# Nanobody design against bacterial glycine cleavage system H protein

Target sequence: MKFSNTHEWVEDQNGTAIVGITNFGRMHLGDIINIKLPNKGTKVKANEEVAVIESNKAAVDAHSPISGDIIDVNEELNKNIDLINTSPEEKGWLFKVKMNNLEELNSLMSLEEYEKKVSK

Starting nanobody (VHH), numbered sequentially along the chain: DVQLVESGGGLVQPGGSLRLSCAASGDIASAPRMGWYRQAPGKQRELVATITYFGRTDYADSVKGRFTISRDNAKNTVYLQMNSLRPEDTAVYYCNAFRVSLGGDIPEYWGQGTLVTVSS

The structures and binding effects described here, however plausible, are computed predictions and have not been measured.

## P32->E and F54->W

Combining P32->E in CDR1 with F54->W in CDR2 is predicted to destabilize the complex severely. In the starting design, which is the first template, P32 rests against the target's strand residues V52, A59, V60 and D61, while F54 lies across the target's N34, I35, K36, V52 and E54. The mutant cannot be placed reliably on the target. A carboxylate near the target's D61 and a bulkier ring at 54 could each be responsible. The template is kept.

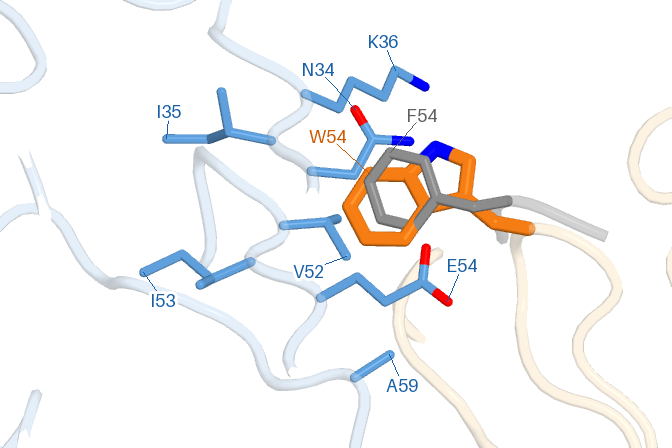
Close-up of F54->W, with the old side chain in gray, the new one in orange and target residues, including N34, I35, K36, V52 and E54, in blue. Only one of the repeated predictions is pictured each time, with dashes for its possible hydrogen bonds; the text counts only contacts that most of the models share.

## P32->D and Y53->F

With P32->D and Y53->F, the modelled interface deteriorates sharply. No dependable binding geometry emerges, so the new contacts are unknown. The template's Y53 leans on the target's K36, and phenylalanine removes only its hydroxyl. Replacing a rigid, nonpolar proline with an acid near the target's D61 looks more disruptive, although the pair does not separate the effects. Neither mutation is retained.

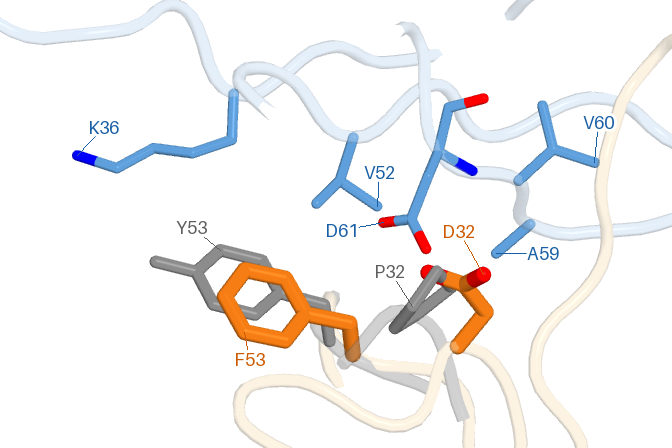
P32->D and Y53->F beside the target's K36, V52, A59, V60 and D61.

## P32->H and G103->N

The mutant carrying P32->H and, in CDR3, G103->N is predicted to bind far more weakly. G103 only grazes the target's N5 and H7 in the template, and the mutant again has no trustworthy orientation. Histidine is normally not negative, so charge repulsion cannot be the shared explanation for the P32 mutants. Proline's compact shape or backbone restraint may matter, though each mutant has a second change. The template stands.

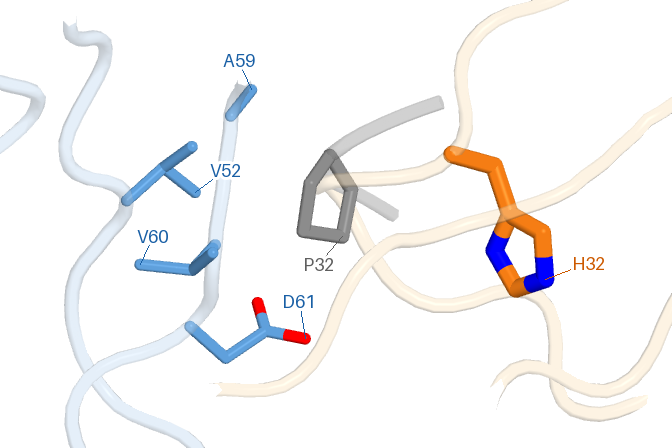
P32->H with the target's V52, A59, V60 and D61.

## R99->K

On its own, R99->K in CDR3 is predicted to destabilize the complex strongly. Like arginine, lysine lies against the target's E49 and forms a salt bridge with its D61, and the binder's Y53 even gains contact with the target's V52. These contacts do not explain the loss. Arginine's longer reach and broad guanidinium group may suit this acidic patch better than a lysine amine. R99 stays.

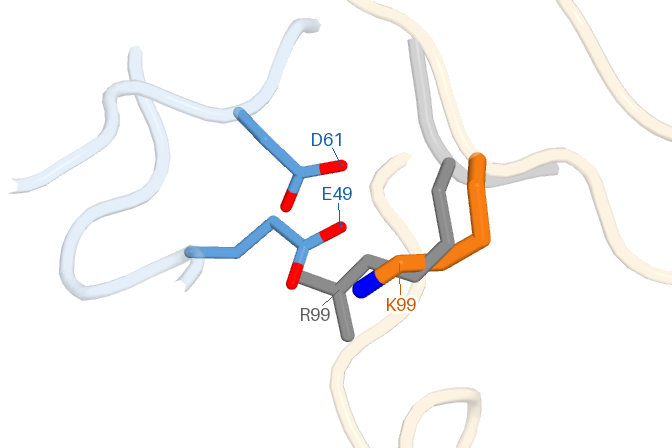
R99->K next to the target's E49 and D61.

## S30->L and L102->P

The modelled interface deteriorates when S30->L in CDR1 accompanies L102->P in CDR3. Leucine at 30 packs against the target's V52, which serine only brushed. L102 reached the target's H7 and its helix residues G25 and L29, whereas proline keeps L29, picks up V60 and gives up the others. The binder's Y53 and S101 also gain contacts, with the target's V52 and T6 respectively. Losing leucine's nonpolar reach at 102 may outweigh these gains, and both mutations are dropped.

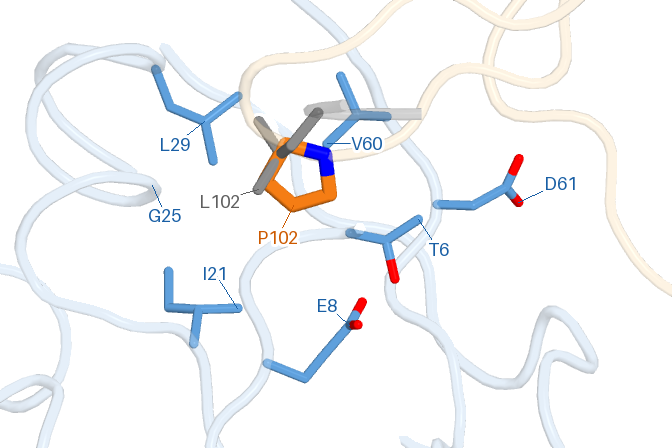
L102->P among target residues including T6, I21, G25, L29 and V60.

## A31->P and F98->P

Introducing A31->P in CDR1 and F98->P in CDR3 leaves predicted binding essentially unchanged. Neither position touches the target consistently, before or after. Nearby, the binder's A29 meets the target's E49, R99 adds a salt bridge to that same residue, and Y53 reaches the target's V52, while L102 loses the target's G25. The prolines appear to shift the loops without net benefit, so the template remains.

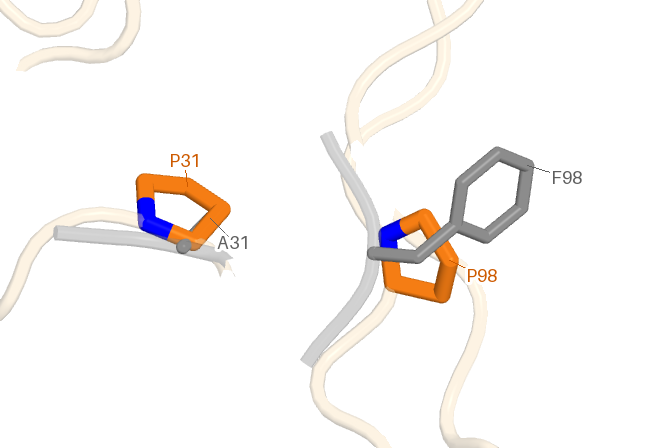
A31->P and F98->P, with no target residue near enough to be drawn.

## P107->R

The CDR3 mutation P107->R is predicted to stabilize the complex. Proline made no lasting contact, but arginine forms a salt bridge with E49 in a target loop, and the binder's R99 now pairs with E49 too. S101 settles against the target's T6, and L102 trades the target's G25 for I21. A positive charge suits this acidic surface, though removing proline may also let CDR3 sit better. This mutant becomes the template.

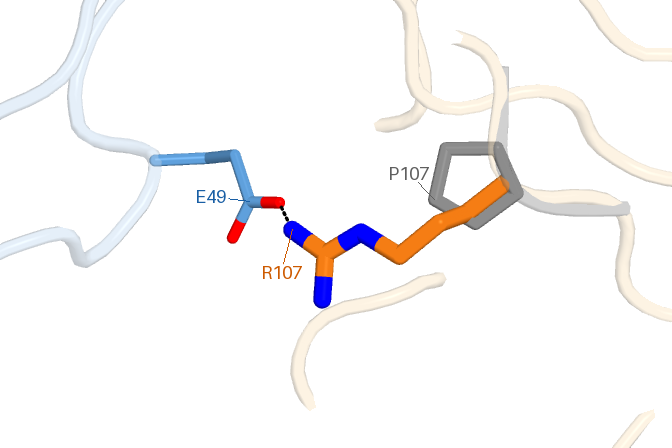
P107->R and the target's E49.

## R56->H

Predicted binding is about the same after R56->H in CDR2. Arginine lies along the target's E54 and forms a salt bridge with it, while the shorter histidine hardly reaches it. That salt bridge therefore seems dispensable, at least with histidine in its place. The template keeps R56.

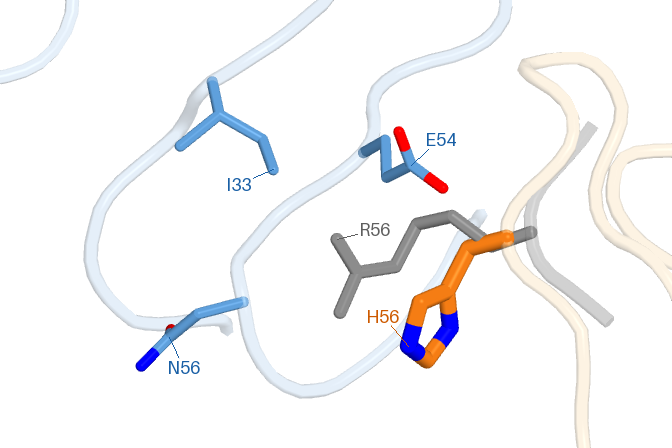
R56->H near the target's I33, E54 and N56.

## R56->D and R99->G

Together, R56->D and R99->G are predicted to destabilize the complex greatly. Aspartate puts a negative charge beside the target's E54, where arginine offered a positive one. Glycine at 99 gives up the salt bridges to the target's E49 and D61. The binder also loses hydrogen bonds from T52 to the target's E54 and from the V100 backbone to its D61, although R107 moves against E49. Both mutations plausibly hurt on so acidic a surface, and neither is kept.

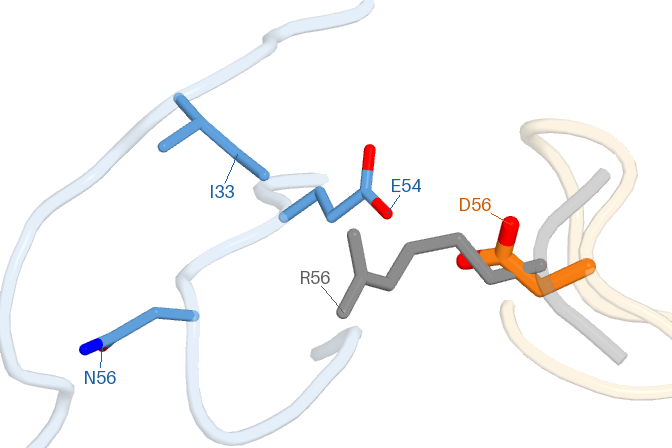
R56->D near the target's I33, E54 and N56.

## R107->S

R107->S makes little difference to the modelled interface. Serine has no steady contact, both R107 and R99 lose their salt bridges to the target's E49, and the V100 backbone loses a hydrogen bond to the target's D61. Since these losses cost so little, the earlier gain at 107 may owe as much to removing proline as to adding charge. The template retains R107.

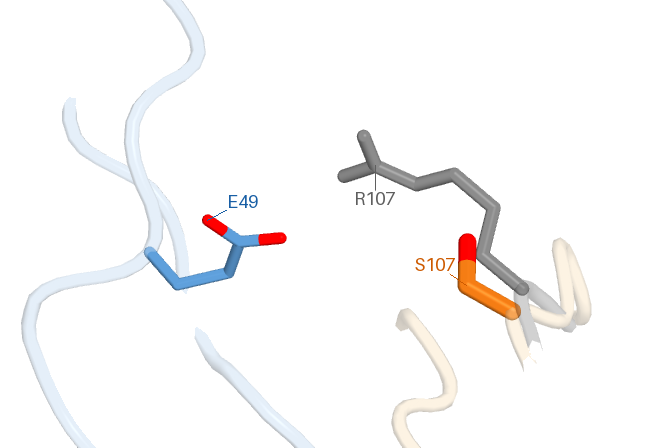
R107->S and the target's E49.

## Y53->L and R56->Y

A mutant with Y53->L and R56->Y is predicted to bind much more weakly. Leucine keeps tyrosine's contact with the target's K36 and adds V52, while tyrosine at 56 scarcely touches the target's E54. Histidine lost the same salt bridge without penalty, so that loss is an insufficient explanation. The larger ring at 56 or the missing ring at 53 may be the cause. The template is unchanged.

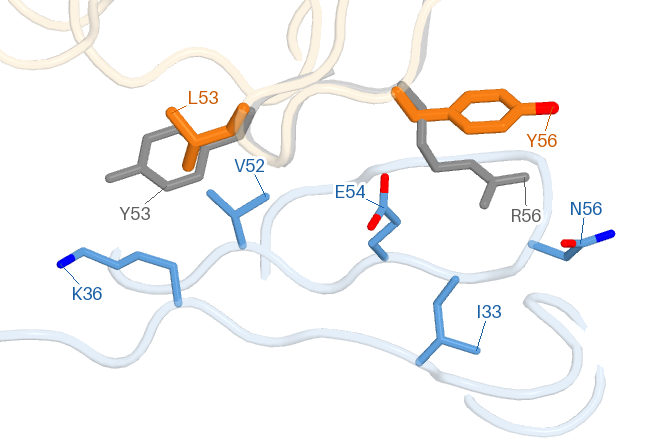
Y53->L and R56->Y with the target's I33, K36, V52, E54 and N56.

## S30->G and R99->K

Pairing S30->G with R99->K is predicted to destabilize the complex. Glycine, like serine, only skims the target's V52. Lysine lies against the target's E49 and D61 but forms a salt bridge only with D61, whereas the template's arginine bridges both. The binder's D27 moves away from the like-charged E48 of the target, without rescuing the mutant. The result agrees with R99->K alone, and both mutations are set aside.

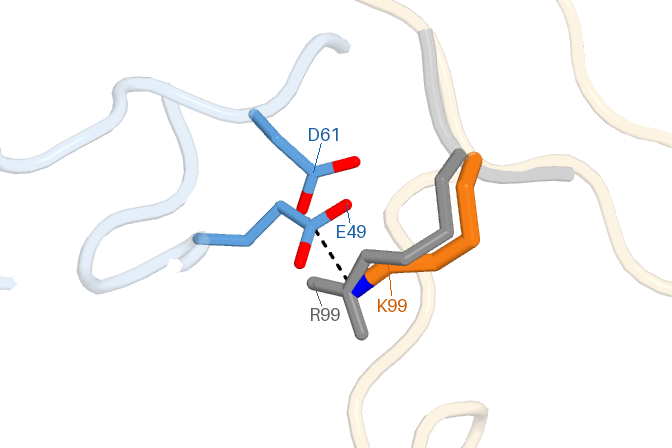
R99->K shown with the target's E49 and D61.

## P32->Y and F54->L

With P32->Y and F54->L, the modelled interface deteriorates drastically, and the nanobody finds no reliable placement. Tyrosine may be too large for proline's site against the target's V52 and A59 to D61. Leucine may cover the strand surface around the target's N34 to K36 less well than a flat phenyl ring. Either could account for the result, and the template stays.

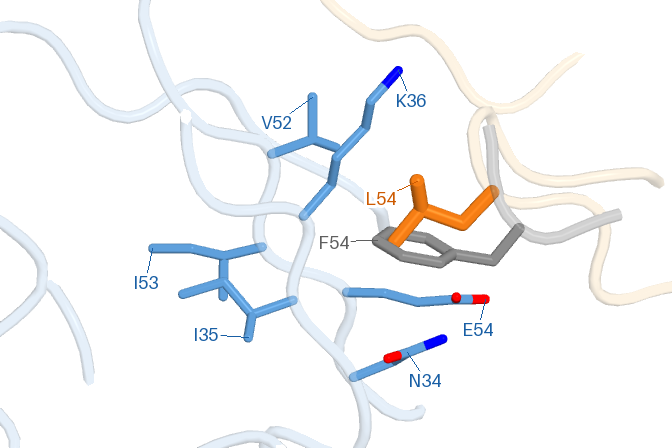
F54->L against the target's N34, I35, K36, V52, I53 and E54.

## G103->A and R107->K

The combination of G103->A and R107->K is predicted to bind more tightly. Glycine made only glancing contact with the target's H7, while alanine packs against the target's loop residue T6. Lysine preserves the salt bridge from 107 to the target's E49, although R99 loses its own bridge to that residue. The added methyl group, which could also stiffen CDR3, is a plausible source of the gain, but neither mutation is tested alone. Both enter the template.

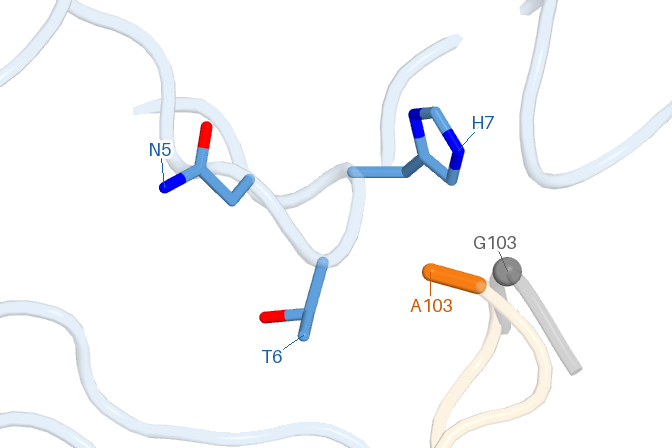
G103->A beside the target's N5, T6 and H7.

## P32->N and R99->N

P32->N with R99->N is predicted to destabilize the complex heavily. Asparagine at 32 keeps none of proline's steady contacts. Asparagine at 99, short and neutral, loses the salt bridge to the target's D61 and only brushes A59 and D61. The binder's T52 and S101 also leave the target's A59 and T6, respectively, though Y53 gains its V52. The neighbouring sites along this target strand seem to loosen together. Neither mutation is carried forward.

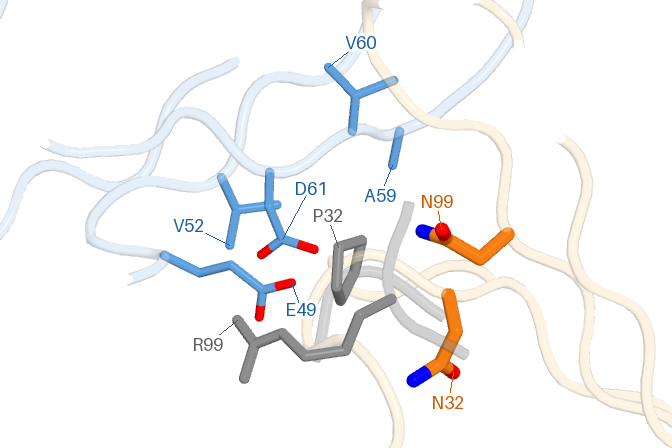
P32->N and R99->N with the target's E49, V52, A59, V60 and D61.

## R33->V and V100->E

The modelled interface improves with R33->V in CDR1 and V100->E in CDR3. R33 had no persistent contact, and valine lightly touches the target's A59. Glutamate at 100 does what valine did, packing against the target's V60 and sharing a backbone-to-backbone hydrogen bond with D61. Elsewhere, R56 gains a hydrogen bond to the backbone of the target's S55, R99 recovers its salt bridge to the target's E49, and D27 draws away from the target's E48. The benefit may thus be indirect and cannot be assigned to either mutation. This mutant is the new template.

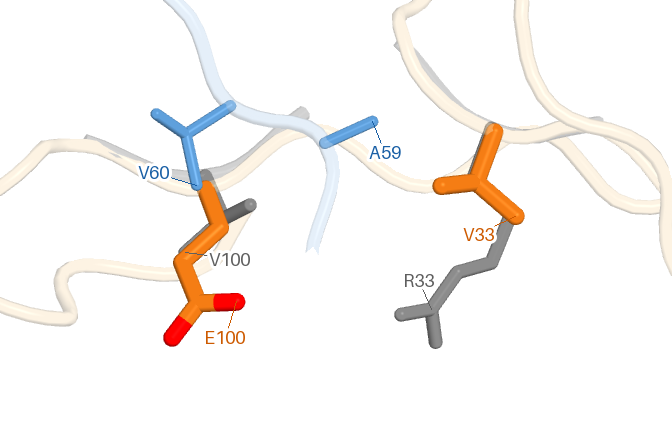
R33->V and V100->E near the target's A59 and V60.

## Y53->L and F54->Y

Making Y53->L and F54->Y together is predicted to weaken binding. Leucine again touches the target's K36 and V52. Tyrosine at 54 adds hydrogen bonds to the backbone of the target's I35 and K36 but loses phenylalanine's contact with V52, and R56 loses its hydrogen bond to the target's S55. The new polar bonds may not repay the altered packing, or Y53->L, present in both weaker mutants that test it, may carry the cost. The template is kept.

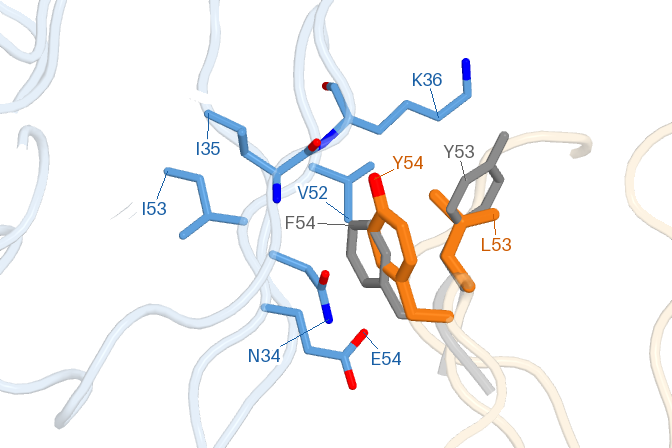
Y53->L and F54->Y with the target's N34, I35, K36, V52, I53 and E54.

## Final design and what the target favors

The best design carries R33->V, V100->E, G103->A and P107->K, the last by way of arginine. It is predicted to bind far more tightly than the starting nanobody, with a confidently modelled interface.

Final sequence: DVQLVESGGGLVQPGGSLRLSCAASGDIASAPVMGWYRQAPGKQRELVATITYFGRTDYADSVKGRFTISRDNAKNTVYLQMNSLRPEDTAVYYCNAFRESLAGDIKEYWGQGTLVTVSS

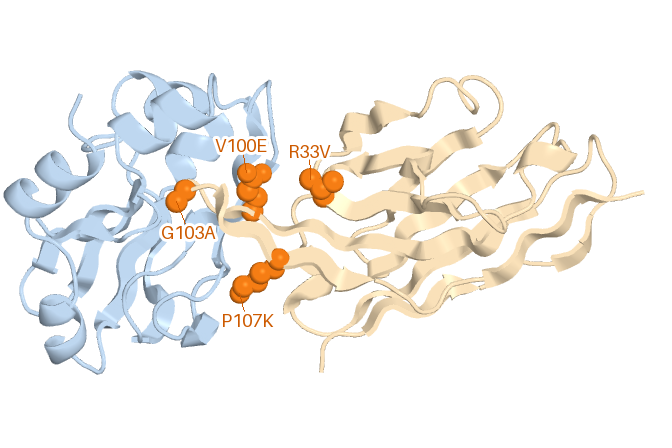
The whole final complex, with the target in pale blue, the binder in pale orange and side chains that differ from the start as orange spheres.

The predictions favor close packing on the target's strands. The binder's P32 sits against V52 and A59 to D61, F54 covers N34 to K36, V52 and E54, and Y53 rests on K36. Every mutant that replaces these residues fares worse, although always with two mutations present. The binder's T52 adds a hydrogen bond to the target's E54.

The target's acidic E49 and D61 are best served by arginine at binder position 99, where even lysine is disfavored. Position 107 is more forgiving: arginine improves on proline, serine does about as well as arginine, and the final design uses lysine. Position 56 accepts arginine or histidine opposite the target's E54.

In the rest of CDR3, position 100 bonds to the target's D61 through its backbone and accommodates valine or glutamate. The favored design has nonpolar L102 against the target's H7, I21, L29 and V60, with small S101 and A103 against its T6.

The predictions argue against replacing the binder's P32 or R99, changing the rings at 53 and 54, and putting proline at 102 or aspartate or tyrosine at 56, though only R99->K shows its cost in isolation.